# Tuning a minibinder against a CheW-like domain

The target is a CheW-like domain-containing protein from Bacteroidota, and the sequence here may be a single domain of it. Its binding site combines strands, a short helical stretch and several loops, some acidic and others rich in nonpolar side chains.

Target sequence: MEKTKKPPMVSFSHFLEKFPVVELPITLAEEAHHAFSLKNDPLPALMIEQFILPLEVREVDDYTEFIPCMRIPDTQEFHAIIYWRAGLLNYQYTLACFTKKGELIDKRVIAGTFSDGQALTASVATIDEDWIISVVSGEAGAGQKLYDPSSSTAYQLELLPEGRIVNVSIE

Starting minibinder, 79 residues in four helices: RDDRDSRRELARRFVEALLNGRRTGKEEEAIEEVAEFLRERYGGDGDPDESIAIVRRFFGSFTDRHFARLARIFEEEEQ

Here is the predicted structure of the unmutated complex.
């Protein structure tokens, strides 16, 4: 029906094909992105420009890399994708939910690794079959994969059937 | 604005040093150079071994595809 009138456009369905459906539960930690990079086809620049860059809060420089990771299984009213972003000392997994037509519903950074050059903070997310996202974050020694329990925080998010991402601890 | 330009230049230097280290087989030396640079830029007098381990961890997270794309960027800039 509607024809694109802009420079070359890619369809949302082709964008979704870059994100395989993955069984839950799954844990998203720093090393997981290597497997996604090996298995999944890369995102073409036009897909990044059209569907990823609008989600990014900060400006994206030429040195930034994106990896399509996965889609949440069994969503009925929306599509939920996860992608990984590599920037200077800042790696992130972002959960982004879209309508069937490709319009953003909600997004949230759910895991990643950050450093200020002195210390390292790591966050690990586990997404279970009930769409509860358990996030554990903490300062870690650079030679350790795990956070220091004495300085860590934990919280949960829930992915709702309409594609919104909410905190569980509120009541 | 200057903060944004400064951060982009930092990223460029980080990437350039690591690419050169990979190309010449001197990756550990490149990691040490970047770690010293970051300690100076972020004002830390922390443990040098910690900053080296941090840079090594982020360097180890680069995928081959990411490195190949970065290498092309720097090749084009040299022309």
């Amino acid at each position: 029906m509607e024809k694109t009138k802009k420079p070359p456009m890619v369809s949302f369905s082709h964008f979704l094909e870059k994100f395989p459906v993955v069984e839950l539960p799954i844990t998203l930690a720093e090393e997981a992105h290597h497997a996604f990079s090996l298995k999944n086809d890369p995102l073409p620049a036009l897909m990044i420009e059209q569907f990823i860059l609008p989600l990014e809060v900060r400006e994206v420089d030429d040195y930034t890399e994106f990896i399509p990771c996965m889609r949440i299984p069994d969503t009925q009213e929306f599509h939920a994708i996860i992608y990984w972003r590599a920037g200077l000392l800042n790696y992130q997994y972002t959960l982004a939910c879209f309508t069937k037509k490709g319009e953003l519903i909600d997004k949230r950074v759910i895991a990643g690794t950050f450093s200020d050059g002195q210390a390292l903070t790591a966050s690990v997310a586990t997404i279970d079959e009930d769409w509860i996202i358990s996030v554990v974050s903490g300062e870690a020694g650079a030679g350790q994969k795990l956070y220091d329990p004495s300085s860590s925080t934990a919280y949960q998010l829930e992915l709702l059937p309409e594609g919104r991402i909410v905190n569980v601890s509120i009541e | 604005r200057d903060d944004r330009d400064s951060r982009r230049e930092l990223a460029r230097r980080f990437v350039e040093a690591l690419l050169n280290g990979r190309r010449t087989g001197k990756e550990e030396e490149a990691i040490e150079e970047v770690a010293e640079f970051l300690r100076e830029r972020y004002g830390g007098d922390g443990d040098p071994d910690e900053s080296i381990a941090i840079v090594r961890r982020f360097f180890g997270s680069f995928t081959d595809r990411h490195f190949a794309r970065l290498a092309r960027i720097f090749e084009e800039e040299e022309q």

All structures and binding outcomes here are computed, not measured. Each variant is built on the working design, the best so far, and compared with it.

## Helices 2 and 3

The first variant, Ile54→Tyr in binder helix 3, sharply decreases predicted affinity. The original isoleucine nestles against target Gly117, Gln118, Ala119 and Ala142. With tyrosine, the binder cannot be placed reliably, so there are no new contacts to interpret. The ring may be too bulky for this spot.

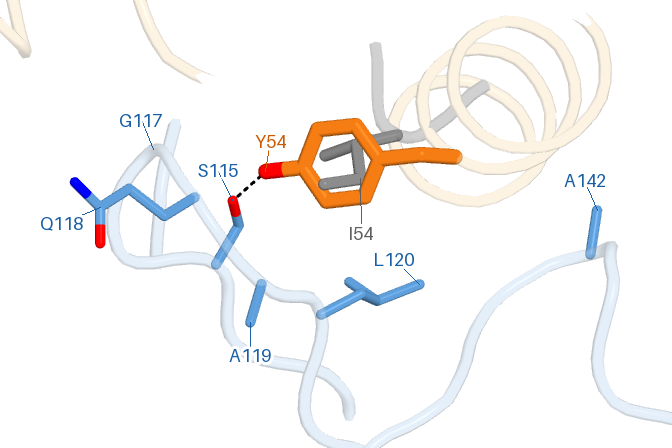
Ile54→Tyr near target Gly117, Gln118, Ala119 and Ala142, with the old side chain gray, the new one orange and target residues blue. In every panel, a dashed line is a polar contact in that particular model; the discussion ignores those that don't recur across predictions.

With Tyr42→Leu in helix 2, predicted affinity increases. Tyrosine only grazes target Asp116 and Gln118, whereas leucine rests against Gly117. A smaller aliphatic group probably fits better beside this exposed backbone. The gain comes even though binder Arg4 loses its salt bridge to target Glu59 and binder Ile54 leaves target Ala142. Leu42 joins the working design.

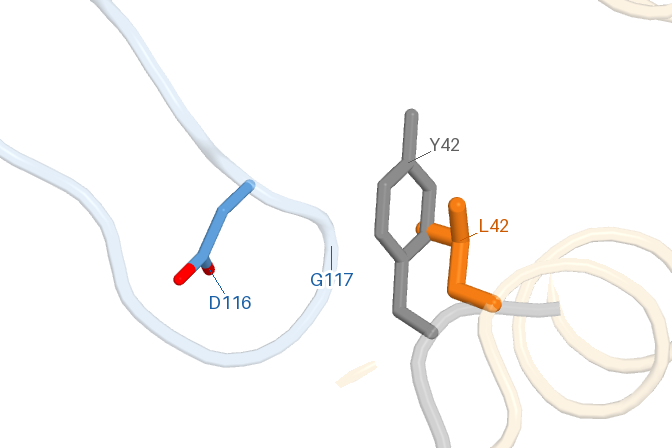
Tyr42→Leu beside target Asp116 and Gly117.

Arg57→Val in helix 3 increases predicted affinity again. Arginine forms a salt bridge with target Glu30, hydrogen-bonds to the Gln144 backbone and lies against Leu120. Valine keeps only the Leu120 contact, while binder Phe58 now reaches that leucine too, and binder Gly43 and Gly60 gain backbone hydrogen bonds to target Gln118 and His34. A compact side chain may let the helix settle better, outweighing an exposed salt bridge. Val57 is carried forward.

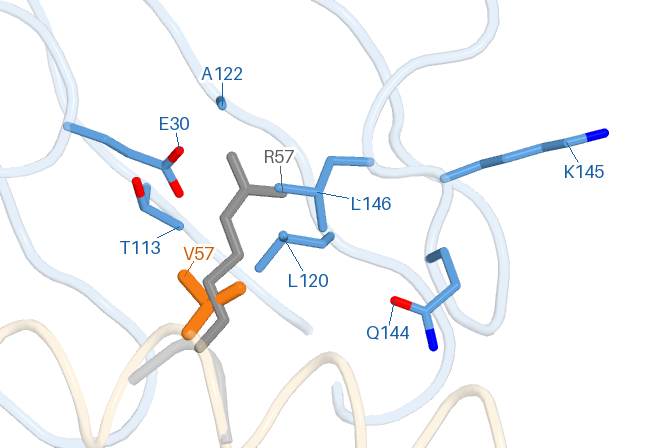
Arg57→Val among target Glu30, Leu120 and Gln144.

Further along helix 3, Gly60→Ile leaves predicted affinity about the same. The backbone hydrogen bond to target His34 persists, and isoleucine adds contact with Glu31. A nonpolar group probably gains little beside a charged residue, and Gly60 stays.

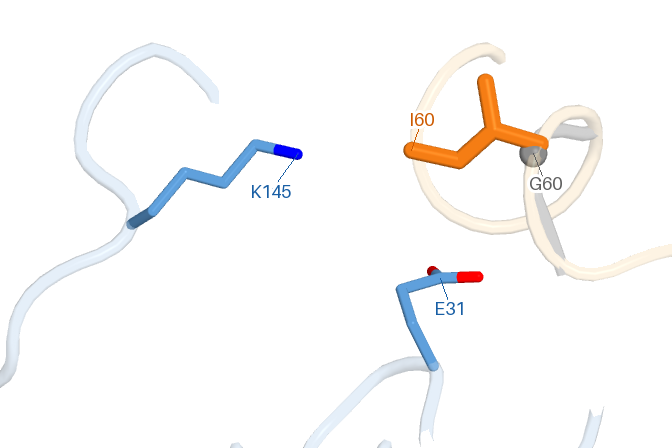
Gly60→Ile near target Glu31 and Lys145.

## Around the target's acidic loop and the end of helix 3

Predicted affinity decreases steeply with His66→Trp in binder helix 4. Both residues hydrogen-bond to the backbone of target Tyr63 and lean on Glu65, but helix 1 suffers. Binder Arg8, which in the working design pairs with target Asp62 and touches Tyr63, loses both partners, and binder Phe14 leaves target Leu89. The larger ring may nudge the binder out of register, despite some new contacts elsewhere.

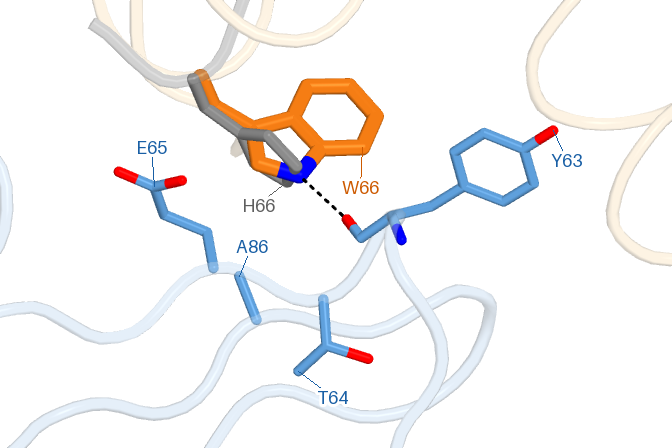
His66→Trp beside target Tyr63, Thr64 and Glu65.

Arg12→Gln in helix 1 also brings a large decrease in predicted affinity. Arginine lies against target Tyr63, which glutamine hardly reaches, and the same Arg8 and Phe14 contacts disappear. Arginine's length and flat, positive tip plausibly suit an aromatic ring in an acidic loop.

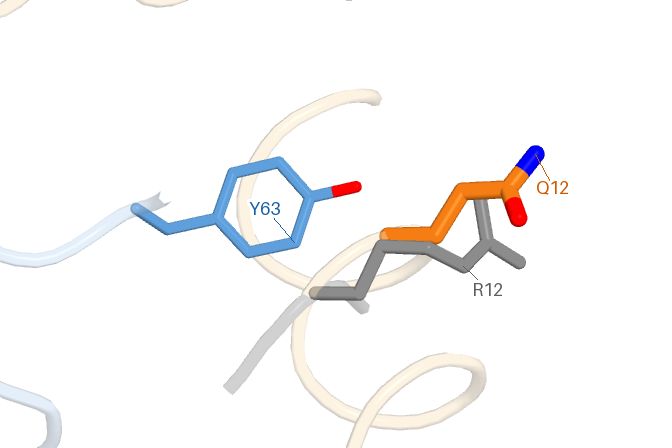
Arg12→Gln next to target Tyr63.

Back in helix 3, Gly60→Glu makes no appreciable difference to predicted affinity. The bond to target His34 survives, as it does with isoleucine. Elsewhere, binder Glu77 gains a hydrogen bond to target Tyr63 and Gly43 loses its bond to Gln118. Position 60 seems to act through its backbone, and glycine is retained.

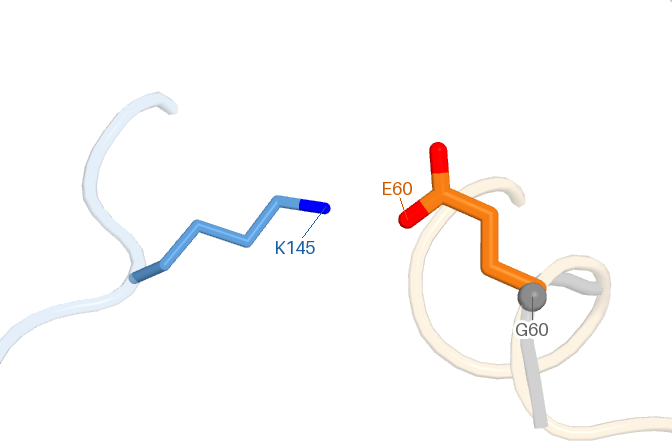
Gly60→Glu near target Lys145.

The double change His66→Trp/Glu75→Ala decreases predicted affinity greatly. Tryptophan keeps histidine's contacts and also reaches target Leu88, but binder Ala11 loses that leucine and Arg8 again leaves target Asp62 and Tyr63. Position 75, also in helix 4, has no lasting target contact in either form. Since Trp66 alone gives a similar drop, it is the likely cause.

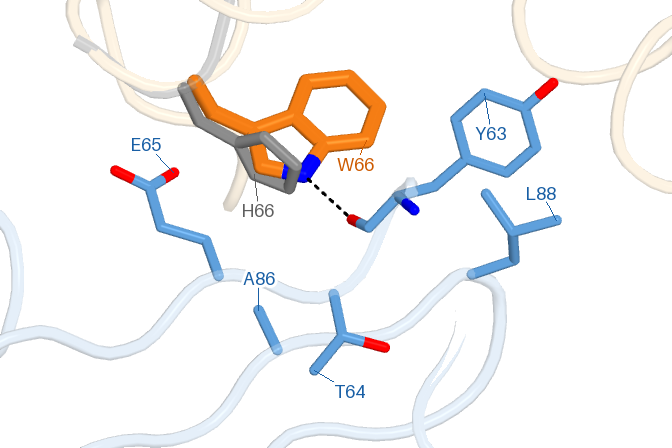
His66→Trp in the double variant, with target Tyr63, Glu65 and Leu88.

## Helix 3 and the loop before it

Tried again, now alongside Leu42 and Val57, Ile54→Tyr strongly decreases predicted affinity. Here isoleucine sits against target Gln118, Ala119 and Leu120. Tyrosine keeps Leu120 and hydrogen-bonds to Ser115, but the binder shifts. Its Arg8, Arg12 and Phe14 lose target Asp62, Tyr63 and Leu88, respectively, which suggests that making room for the ring disturbs helix 1.

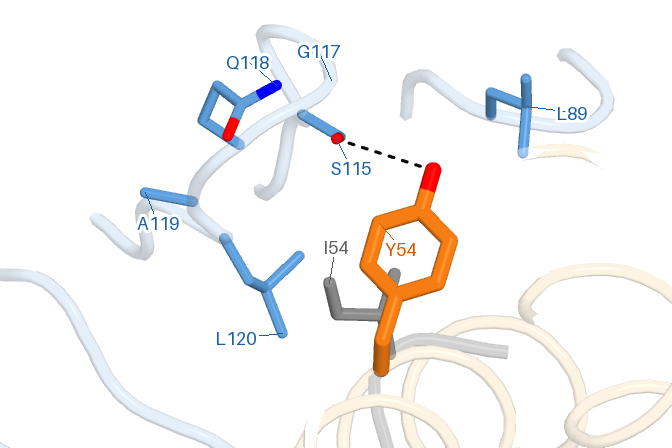
Ile54→Tyr among target Ser115, Gln118, Ala119 and Leu120.

The smaller replacement Ile54→Ser causes a large decrease in predicted affinity as well. Serine hydrogen-bonds to target Ser115 but gives up isoleucine's packing, and binder Arg8 loses its partners. With both a larger and a smaller residue faring poorly, this site appears to need a medium-sized hydrophobic shape that a hydrogen bond cannot replace.

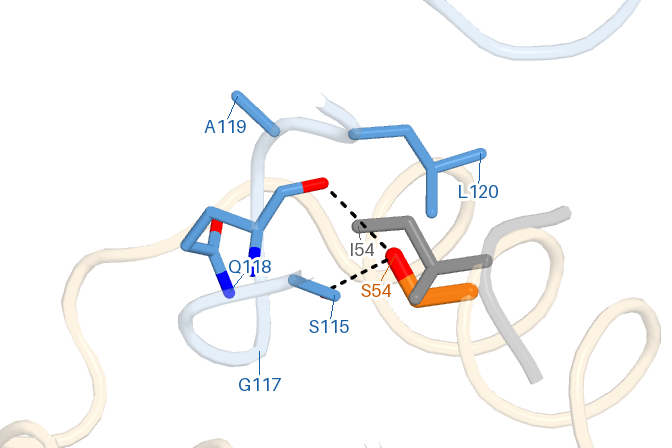
Ile54→Ser facing target Ser115, Gln118, Ala119 and Leu120.

Predicted affinity is essentially unchanged by Asp47→Ala, in the binder loop before helix 3. Neither side chain engages the target consistently, and the loss of binder Gly43's bond to target Gln118 carries no evident cost. Asp47 remains.

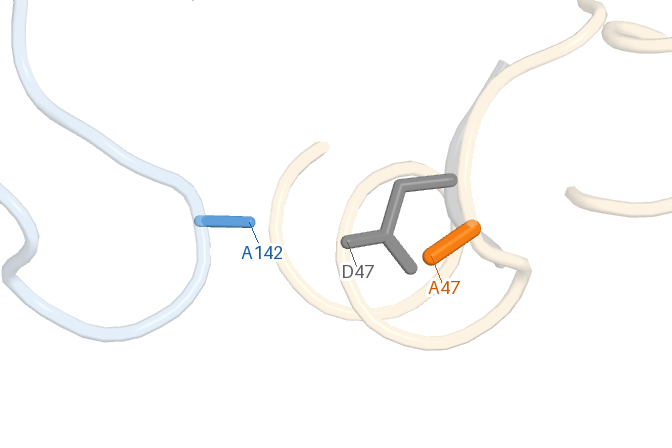
Asp47→Ala, with target Ala142 nearby.

## Helix 1 and the turn from helix 3 into helix 4

Arg7→Ile in helix 1 produces a steep decrease in predicted affinity. Both side chains merely brush target Leu88, so local contacts do not explain it. Binder Arg8 does lose target Asp62 and Tyr63, and Phe14 loses Leu89. Removing a positive charge near the acidic loop, or adding a β-branched residue, may unsettle the helix.

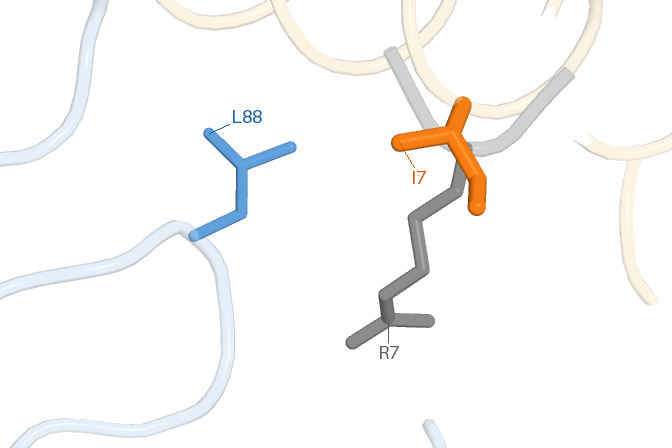
Arg7→Ile near target Leu88.

In the binder loop before helix 4, Thr63→Ser sharply decreases predicted affinity. Threonine rests against target Ser37, while serine, lacking the methyl group, hydrogen-bonds to target Glu65 instead. Binder Arg8 and Phe14 lose their packing against target Tyr63 and Leu89.

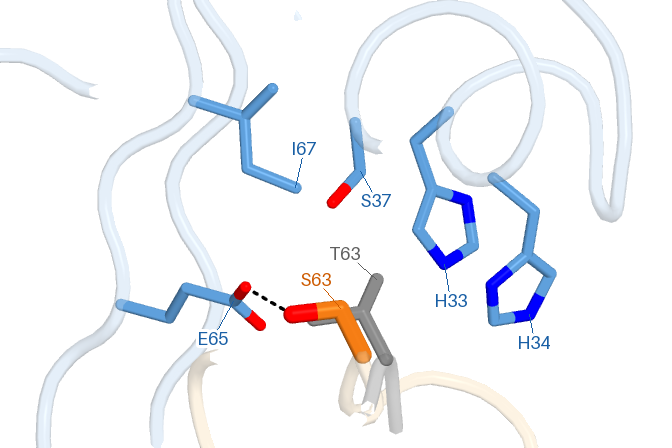
Thr63→Ser among target His33, His34, Ser37 and Glu65.

Thr63→Val likewise decreases predicted affinity by a wide margin. Valine has threonine's shape without its hydroxyl, yet keeps no stable target contact, and the same helix 1 packing is lost. Together, these variants suggest that both the methyl and the hydroxyl matter, perhaps in shaping the loop.

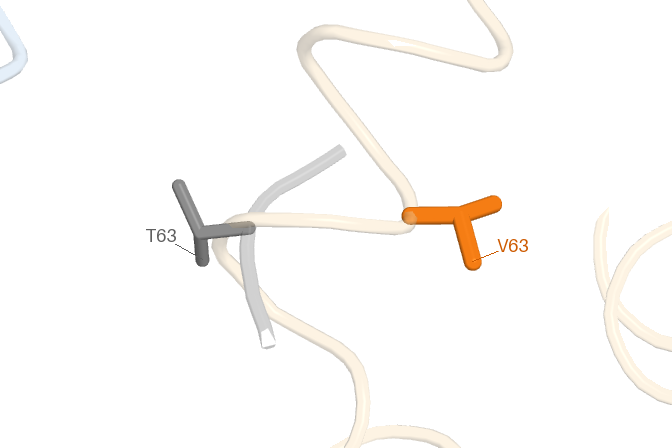
Thr63→Val, with the old binder laid onto the new pose and no target residue close enough to draw.

Val57→Thr in helix 3 holds predicted affinity roughly level. Threonine touches target Leu120 just as valine does, so a compact, branched shape seems to matter more here than strict hydrophobicity. The working design keeps valine.

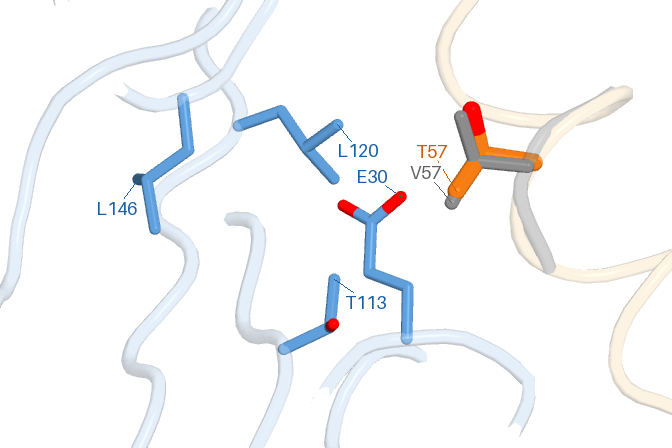
Val57→Thr near target Glu30, Thr113 and Leu120.

With Val15→Phe/Phe62→Met, predicted affinity increases. In helix 1, valine touches only target Tyr63, while phenylalanine extends to Gly87 and Leu88 as well. In the loop, binder Phe62 skims target His34 and Tyr91, whereas the flexible methionine settles against Tyr91. Binder Ile73 and Glu77 also gain contact with target Tyr63, although the backbone bonds from Gly43 and Gly60 are lost. Fuller nonpolar packing is a plausible explanation, but neither change is tested alone, so the credit cannot be divided. Both are kept.

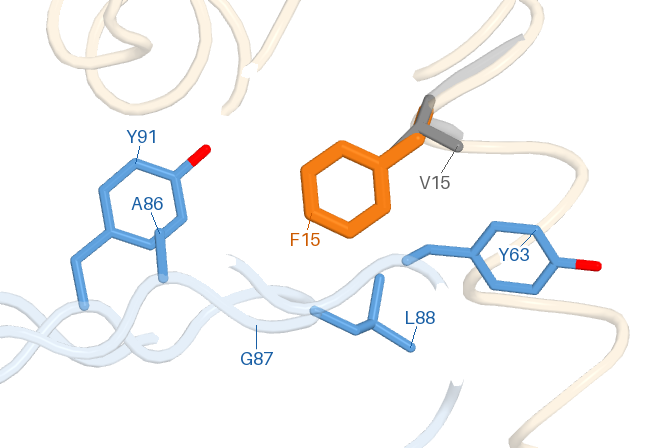
Val15→Phe in the double variant, with target Tyr63, Gly87, Leu88 and Tyr91.

## The complete interface

The best design overall carries Val15→Phe/Tyr42→Leu/Arg57→Val/Phe62→Met. Its predicted affinity is far higher than that of the starting design, and its interface is modelled with confidence.

Final sequence: RDDRDSRRELARRFFEALLNGRRTGKEEEAIEEVAEFLRERLGGDGDPDESIAIVRVFFGSMTDRHFARLARIFEEEEQ

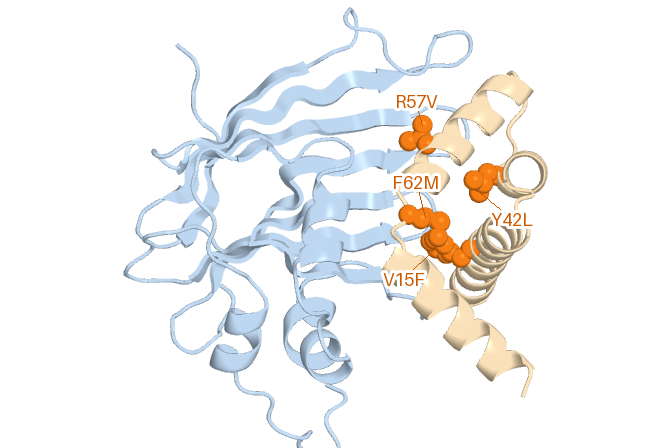
The final complex, with the target pale blue, the binder pale orange and side chains that differ from the start as orange spheres.

The predictions favor nonpolar cover over two neighboring areas. Target Tyr63 and Leu88 are covered by helices 1 and 4, with binder Phe15 bridging them and Arg12, Leu70, Ile73 and Phe74 surrounding the tyrosine. Across target Leu89, Tyr91 and residues 113–120, the central binder residue is Phe58, which no variant tests. Around it, the favored choices are isoleucine at 54, a compact valine or threonine at 57 and leucine over tyrosine at 42, with Met62 adopted together with Phe15.

Along the acidic loop, the modelled interface uses positive side chains: binder Arg8 pairs with target Asp62, and Arg69 with Glu65. The predictions also favor retaining binder Arg7, Arg12, Thr63 and His66, while positions 47 and 60 tolerate the changes tried.

They argue against tyrosine or serine at 54, tryptophan at 66, and even close substitutes for binder Thr63. Every large decrease in predicted affinity that yields a usable structure also costs Arg8 contact with the acidic loop, so a new local hydrogen bond or contact appears to be a poor trade for loosening helix 1.